Q: A histidine sits between a serine and an arginine in a loop of this target, a putative pre-16S rRNA nuclease from the Terrabacteria group. A 70-residue minibinder lies against it.

The target is: MRRGVRLAFDVGRARIGVAACDAQSILCTPVETLYRDKRGVGHLDDVDDLIDEYRPIEIIVGLPKNMDGTEGMSARDARKFARQVALRHRDIAVRLVDERLTTVSAHRALHESGRSMRSHRAVVDQVSAVLILELALEIEEKTGEPAGEQVSRKGPDGGHIRGLQR

The starting binder is: SAEELLRELLESYVFISEMILEAVKEDVKEASDPEEAERIIRGGRKIARVVLEEYAKQFKRIIEEDRRER

How do they meet?

A: Every structure and outcome here is computed from models of the complex, not measured. Binder helix 1 runs from the target's I26 and L27 to that histidine, H120. Helix 2 lies against the target's S113, L131 and E134.

Q: What do the binder edits E8I and Q58S do?

A: Predicted affinity falls, and the mutant has no reliable pose. E8 rested against the target's L27, while Q58 hydrogen-bonded to the target's E134 and C28 backbone. Serine may be too short to bridge them, though either edit could be responsible.

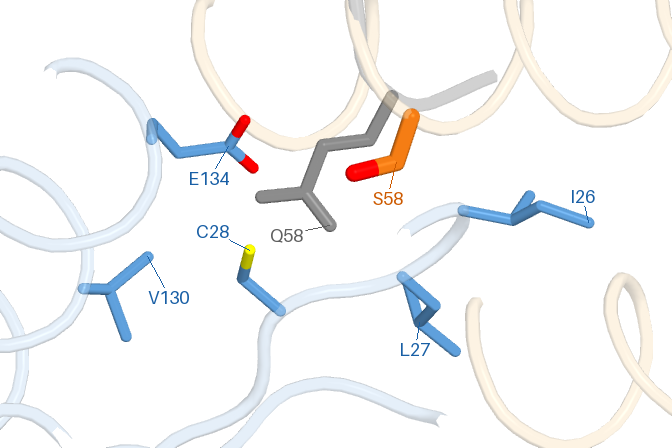
Q58S near the target's I26, L27, C28, V130 and E134, with the old side chain gray, the new one orange and target residues blue. In every panel, a dashed line is a polar contact in that particular model; some don't hold up in repeat predictions, and the text doesn't count them.

Q: How about L5I, I47A and E65K?

A: This is a far poorer predicted binder, with an uncertain placement. L5 covered the target's I26 and L27, I47 met its S113, and E65 formed a salt bridge with its R3. Reshaping, shrinking and charge reversal come together, so their costs can't be separated.

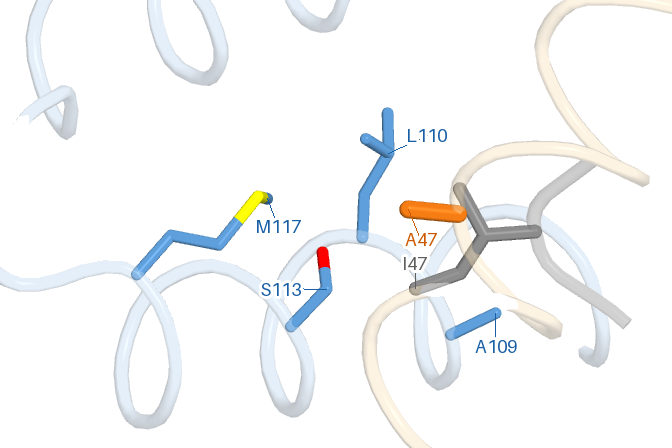
I47A beside the target's A109, L110, S113 and M117.

Q: And F15Y with E65P?

A: The modelled interaction gets stronger, and this becomes the running best. F15 had no consistent partner, but Y15 lies against the target's P30 and hydrogen-bonds to its Q126, plausibly thanks to the added hydroxyl. P65 gives up the R3 salt bridge, while the binder's I62 gains contact with the target's L27.

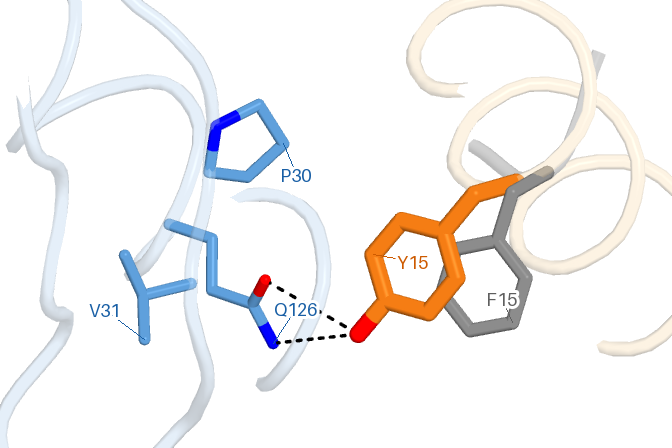
F15Y with the target's P30, V31 and Q126, the old binder laid onto the new pose.

Q: With those carried forward, what about S12A, A23T and D27E?

A: Predicted affinity drops sharply, and no dependable pose emerges. S12 touched the target's T29, A23 sat against its S119 and H120, and D27 hydrogen-bonded to both loop residues. Glutamate keeps the charge, but its extra length may spoil that geometry.

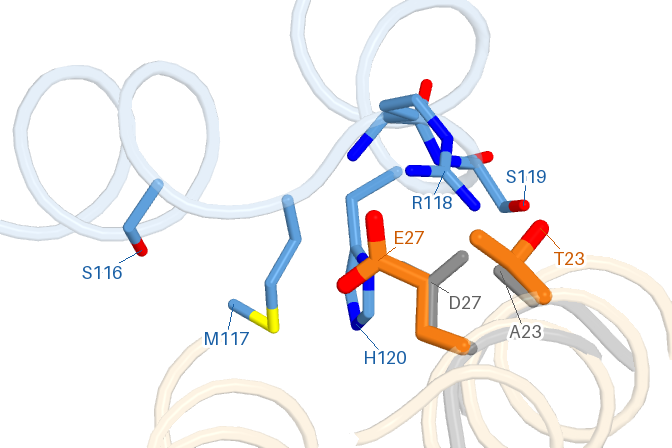
D27E and A23T by the target's S116 to H120, the mutant laid onto the earlier design's pose.

Q: What happens with I47V and R67K?

A: Predicted affinity is about unchanged, and the running best stands. I47 reached the target's L110, S113, H120 and V124; the smaller valine keeps only L110. K67 loses arginine's hydrogen bond to the target's S25 backbone. Gains elsewhere may compensate, including a salt bridge from the binder's E36 to the target's R118.

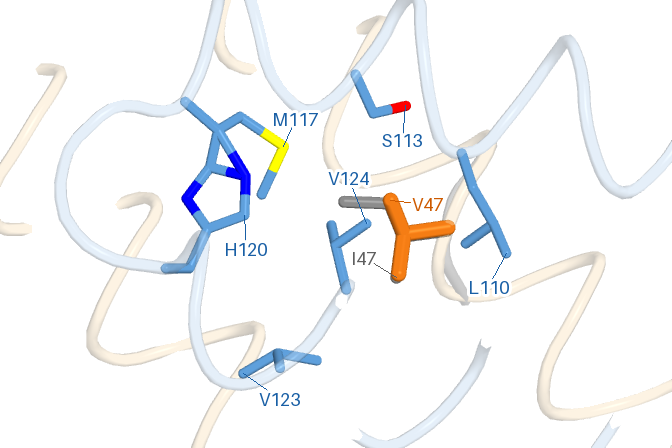
I47V among the target's L110, S113, M117, H120, V123 and V124.

Q: What of E54Q and R67Y?

A: The mutant is expected to be a weaker binder. E54 lay against the target's V130 and E134, despite sharing the latter's negative charge. Q54 removes that repulsion but shifts to L131, and Y67 loses the S25 hydrogen bond. Any electrostatic relief seems to be outweighed.

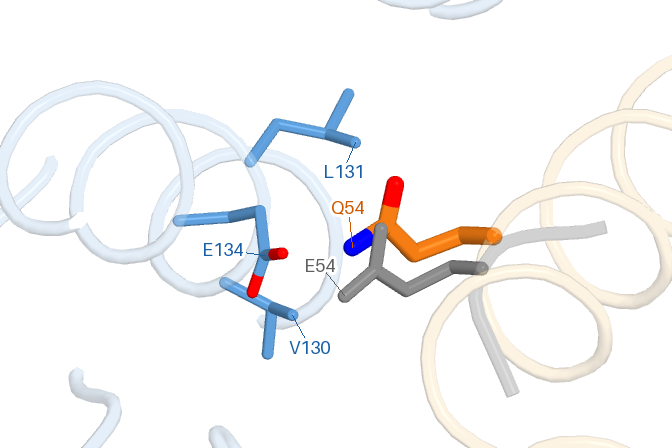
E54Q next to the target's V130, L131 and E134.

Q: How do Y55L and R61K fare?

A: The modelled interaction gets much weaker, leaving the pose in doubt. Y55 only grazed the target's P30. R61 lay along the target's I26, hydrogen-bonded to its backbone and formed a salt bridge with E134. Lysine lacks the broad guanidinium group that probably serves both partners, though Y55L may also hurt.

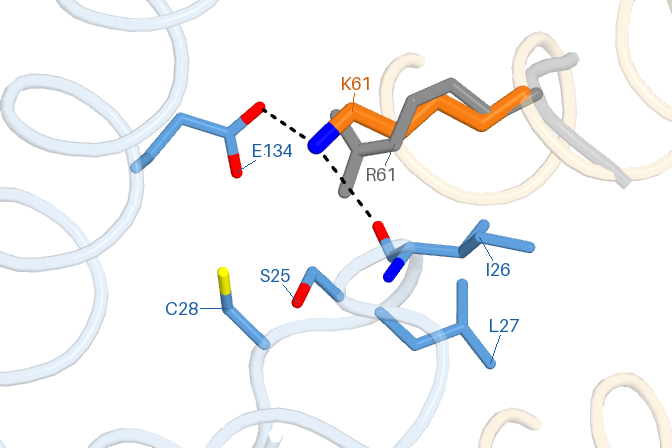
R61K with the target's S25 to C28 and E134.

Q: And Y15F with E30Q?

A: Predicted affinity falls. Without its hydroxyl, F15 loses both the hydrogen bond to the target's Q126 and the contact with P30. Q30 merely brushes the target's R118, where E30 had no regular partner. This supports tyrosine at 15, without isolating it.

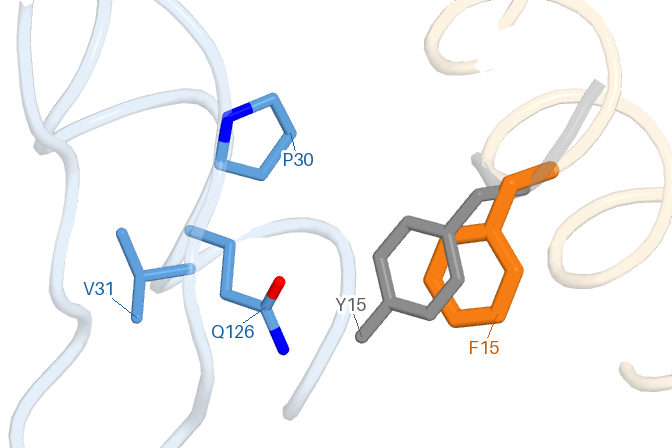
Y15F near the target's P30, V31 and Q126.

Q: What do A23E and K25E give?

A: A far better predicted binder, and the new running best. A23 touched the target's S119 and H120; E23 lies against H120 and V123. Position 25 has no lasting contact before or after. The binder's E26 now hydrogen-bonds to H120, and its E36 pairs with R118. Both edits add negative charge, which probably suits this arginine-bearing loop.

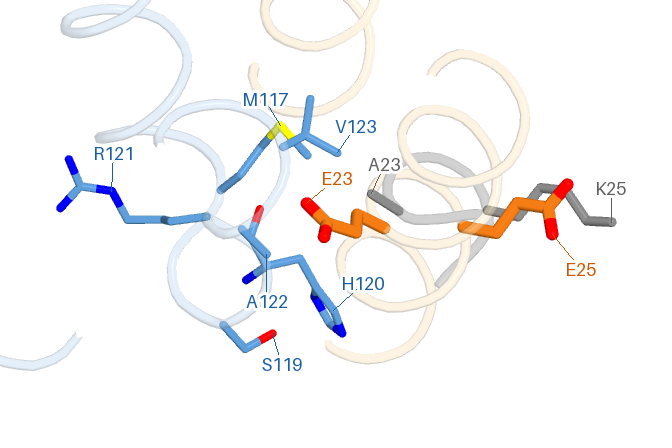
A23E and K25E by the target's M117 and S119 to V123.

Q: Building on that, what about L9A, E30K and E54D?

A: The modelled interaction weakens greatly. A9 still touches the target's L27, and K30 makes a backbone hydrogen bond with R118, which E30 only skimmed. The shorter D54 keeps L131 but loses its packing against V130 and E134, while the like charges stay close. The binder's E26 also lets go of H120.

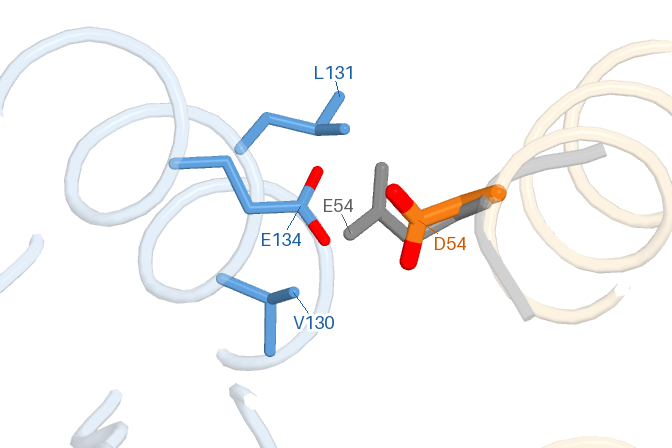
E54D beside the target's V130, L131 and E134.

Q: And just L9A and E30K?

A: This is a poorer predicted binder than the running best, though by less, suggesting that E54D carries its own cost. A9 offers the target's L27 less nonpolar surface than leucine did. K30 just grazes S119 and puts positive charge near a basic loop. Either could explain the loss.

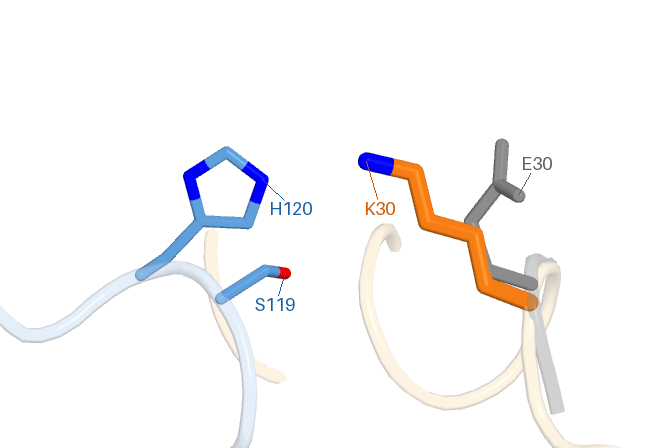
E30K near the target's S119 and H120.

Q: What if L9A comes with R61K?

A: Predicted affinity falls steeply. A9 again keeps the target's L27. K61 holds the salt bridge with E134 but loses both the packing and the backbone hydrogen bond at I26, so charge alone seems insufficient here. The binder's E26 and D27 also shed some loop contacts.

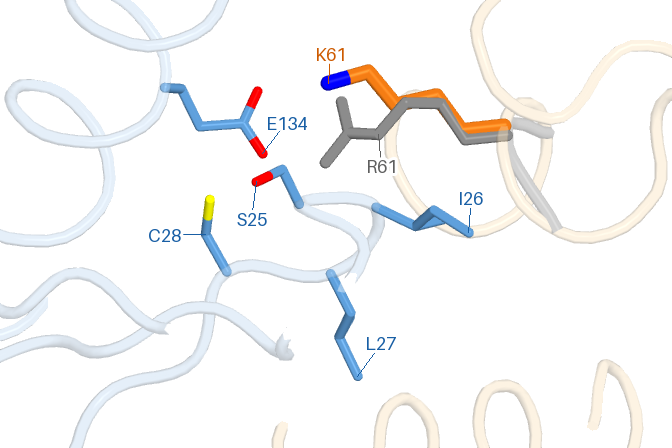
R61K alongside the target's S25 to C28 and E134.

Q: How about M19V, E23Q and E26N?

A: The mutant is expected to be a much weaker binder, and its position is unresolved. M19 covered the target's A122 and V123, E23 met H120 and V123, and E26 hydrogen-bonded to H120. Losing negative charge may hurt, as may valine's shorter reach and poorer fit in a helix.

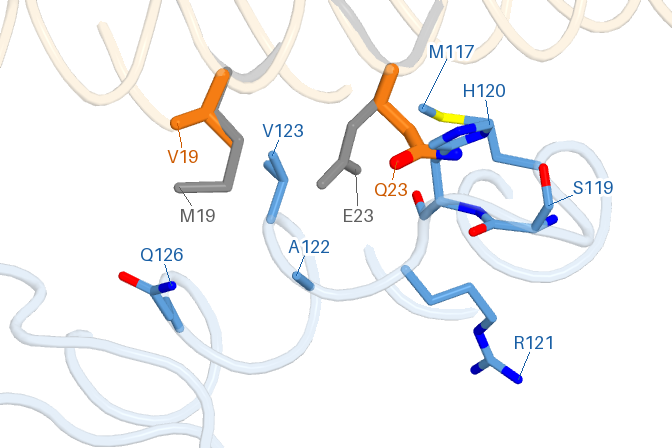
E23Q and M19V by the target's M117, S119 to V123 and Q126, the mutant laid onto the earlier design's pose.

Q: What comes of R61Q and R68K?

A: A far poorer predicted binder, with no trustworthy pose. R68 had only glancing contact with the target's E141, whereas R61 linked its I26 and E134. Glutamine is shorter and cannot form a salt bridge. Every mutant replacing R61 suffers in the predictions, although each carries another edit.

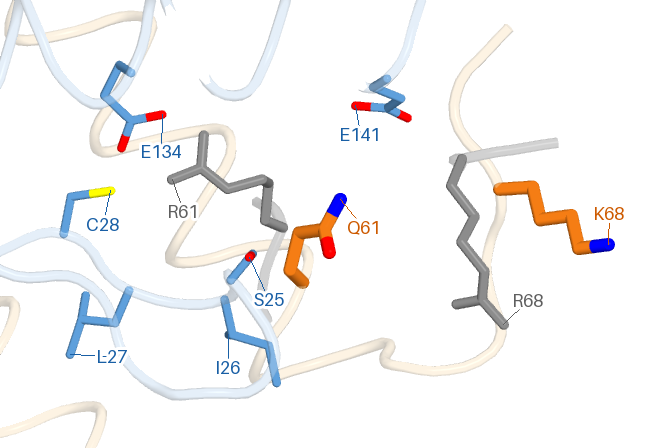
R61Q and R68K with the target's S25 to C28, E134 and E141.

Q: And M19L, I20L and G43A?

A: Predicted affinity rises, making this the running best. L19 keeps the target's A122 and V123, and L20 keeps V123. A43 settles against S113, which glycine hardly reached, and the binder's D27 gains a hydrogen bond to the H120 backbone. Leucine and alanine favor helices and may steady the binder, but no single edit can take the credit.

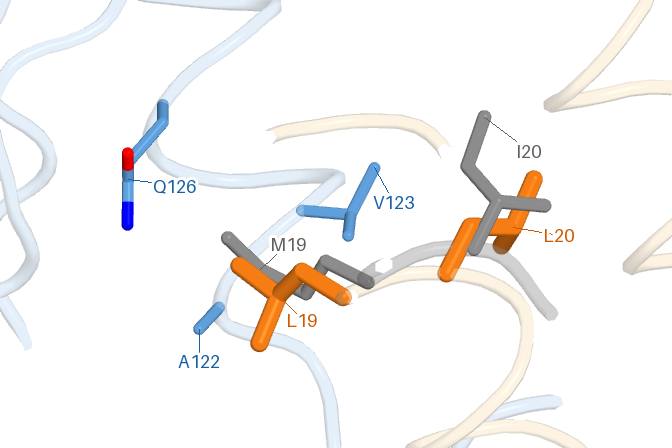
M19L and I20L against the target's A122, V123 and Q126.

Q: From there, what do V24I and R39Y do?

A: The modelled interaction gets weaker. Y39 rests on the target's S116, which arginine only brushed, but I24 has less contact with M117 than valine had. The binder's Y15 loses P30, and its D27 loses some hold on H120. The new side chains may nudge helix 1 out of place.

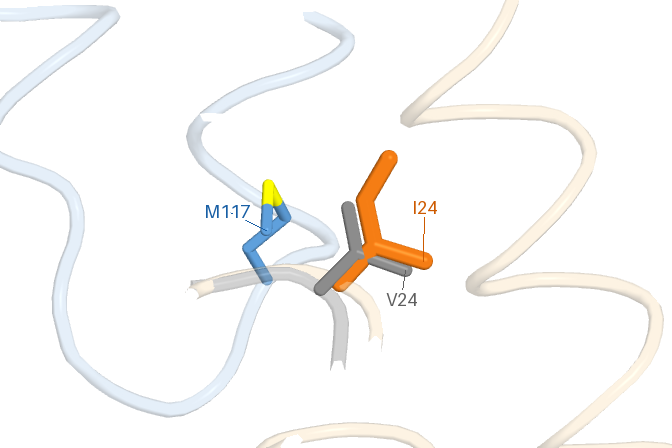
V24I next to the target's M117.

Q: Which design comes out best overall?

A: The one carrying F15Y, M19L, I20L, A23E, K25E, G43A and E65P. It has a confidently modelled interface and is expected to be a much stronger binder than the start.

Its sequence is: SAEELLRELLESYVYISELLLEEVEEDVKEASDPEEAERIIRAGRKIARVVLEEYAKQFKRIIEPDRRER

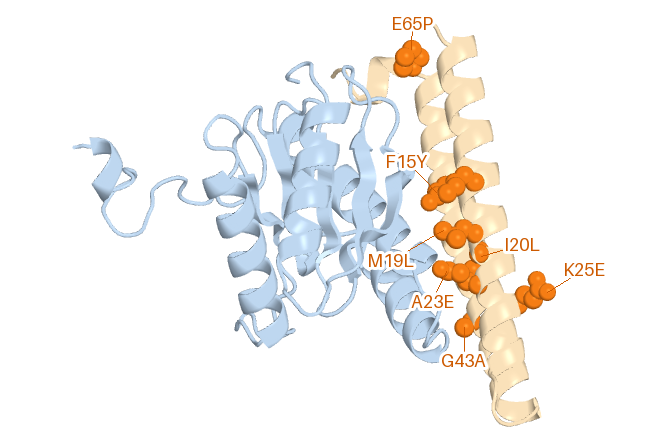
The whole final complex, with the target pale blue, the binder pale orange and side chains that differ from the start as orange spheres.

Q: What does this target want from a binder?

A: The predictions favor acidic side chains around the target's loop from R118 to R121. The binder's E26 and D27 hydrogen-bond to H120, E30 does so to S119, and E36 pairs with R118. E23 hydrogen-bonds to the backbone of A122 and V123, where a target helix begins and its free amides suit a carboxylate.

They also favor a nonpolar face, with the binder's L5, L9 and I62 around the target's L27, and I16, L19 and L20 over V123. Alanine at 43 fits against S113, and isoleucine at 47 meets L110, with valine apparently tolerated. Tyrosine at 15 gives P30 a ring and Q126 a hydroxyl. The binder's Q58 and R61 tie the target's E134 to the backbone of C28 and I26, and glutamate at 54 is preferred despite the nearby like charge.

Judging mostly from combined edits, the changes to avoid are replacing R61, shortening L9, E54 or Q58, lengthening D27, and removing the negative charges that face the histidine loop.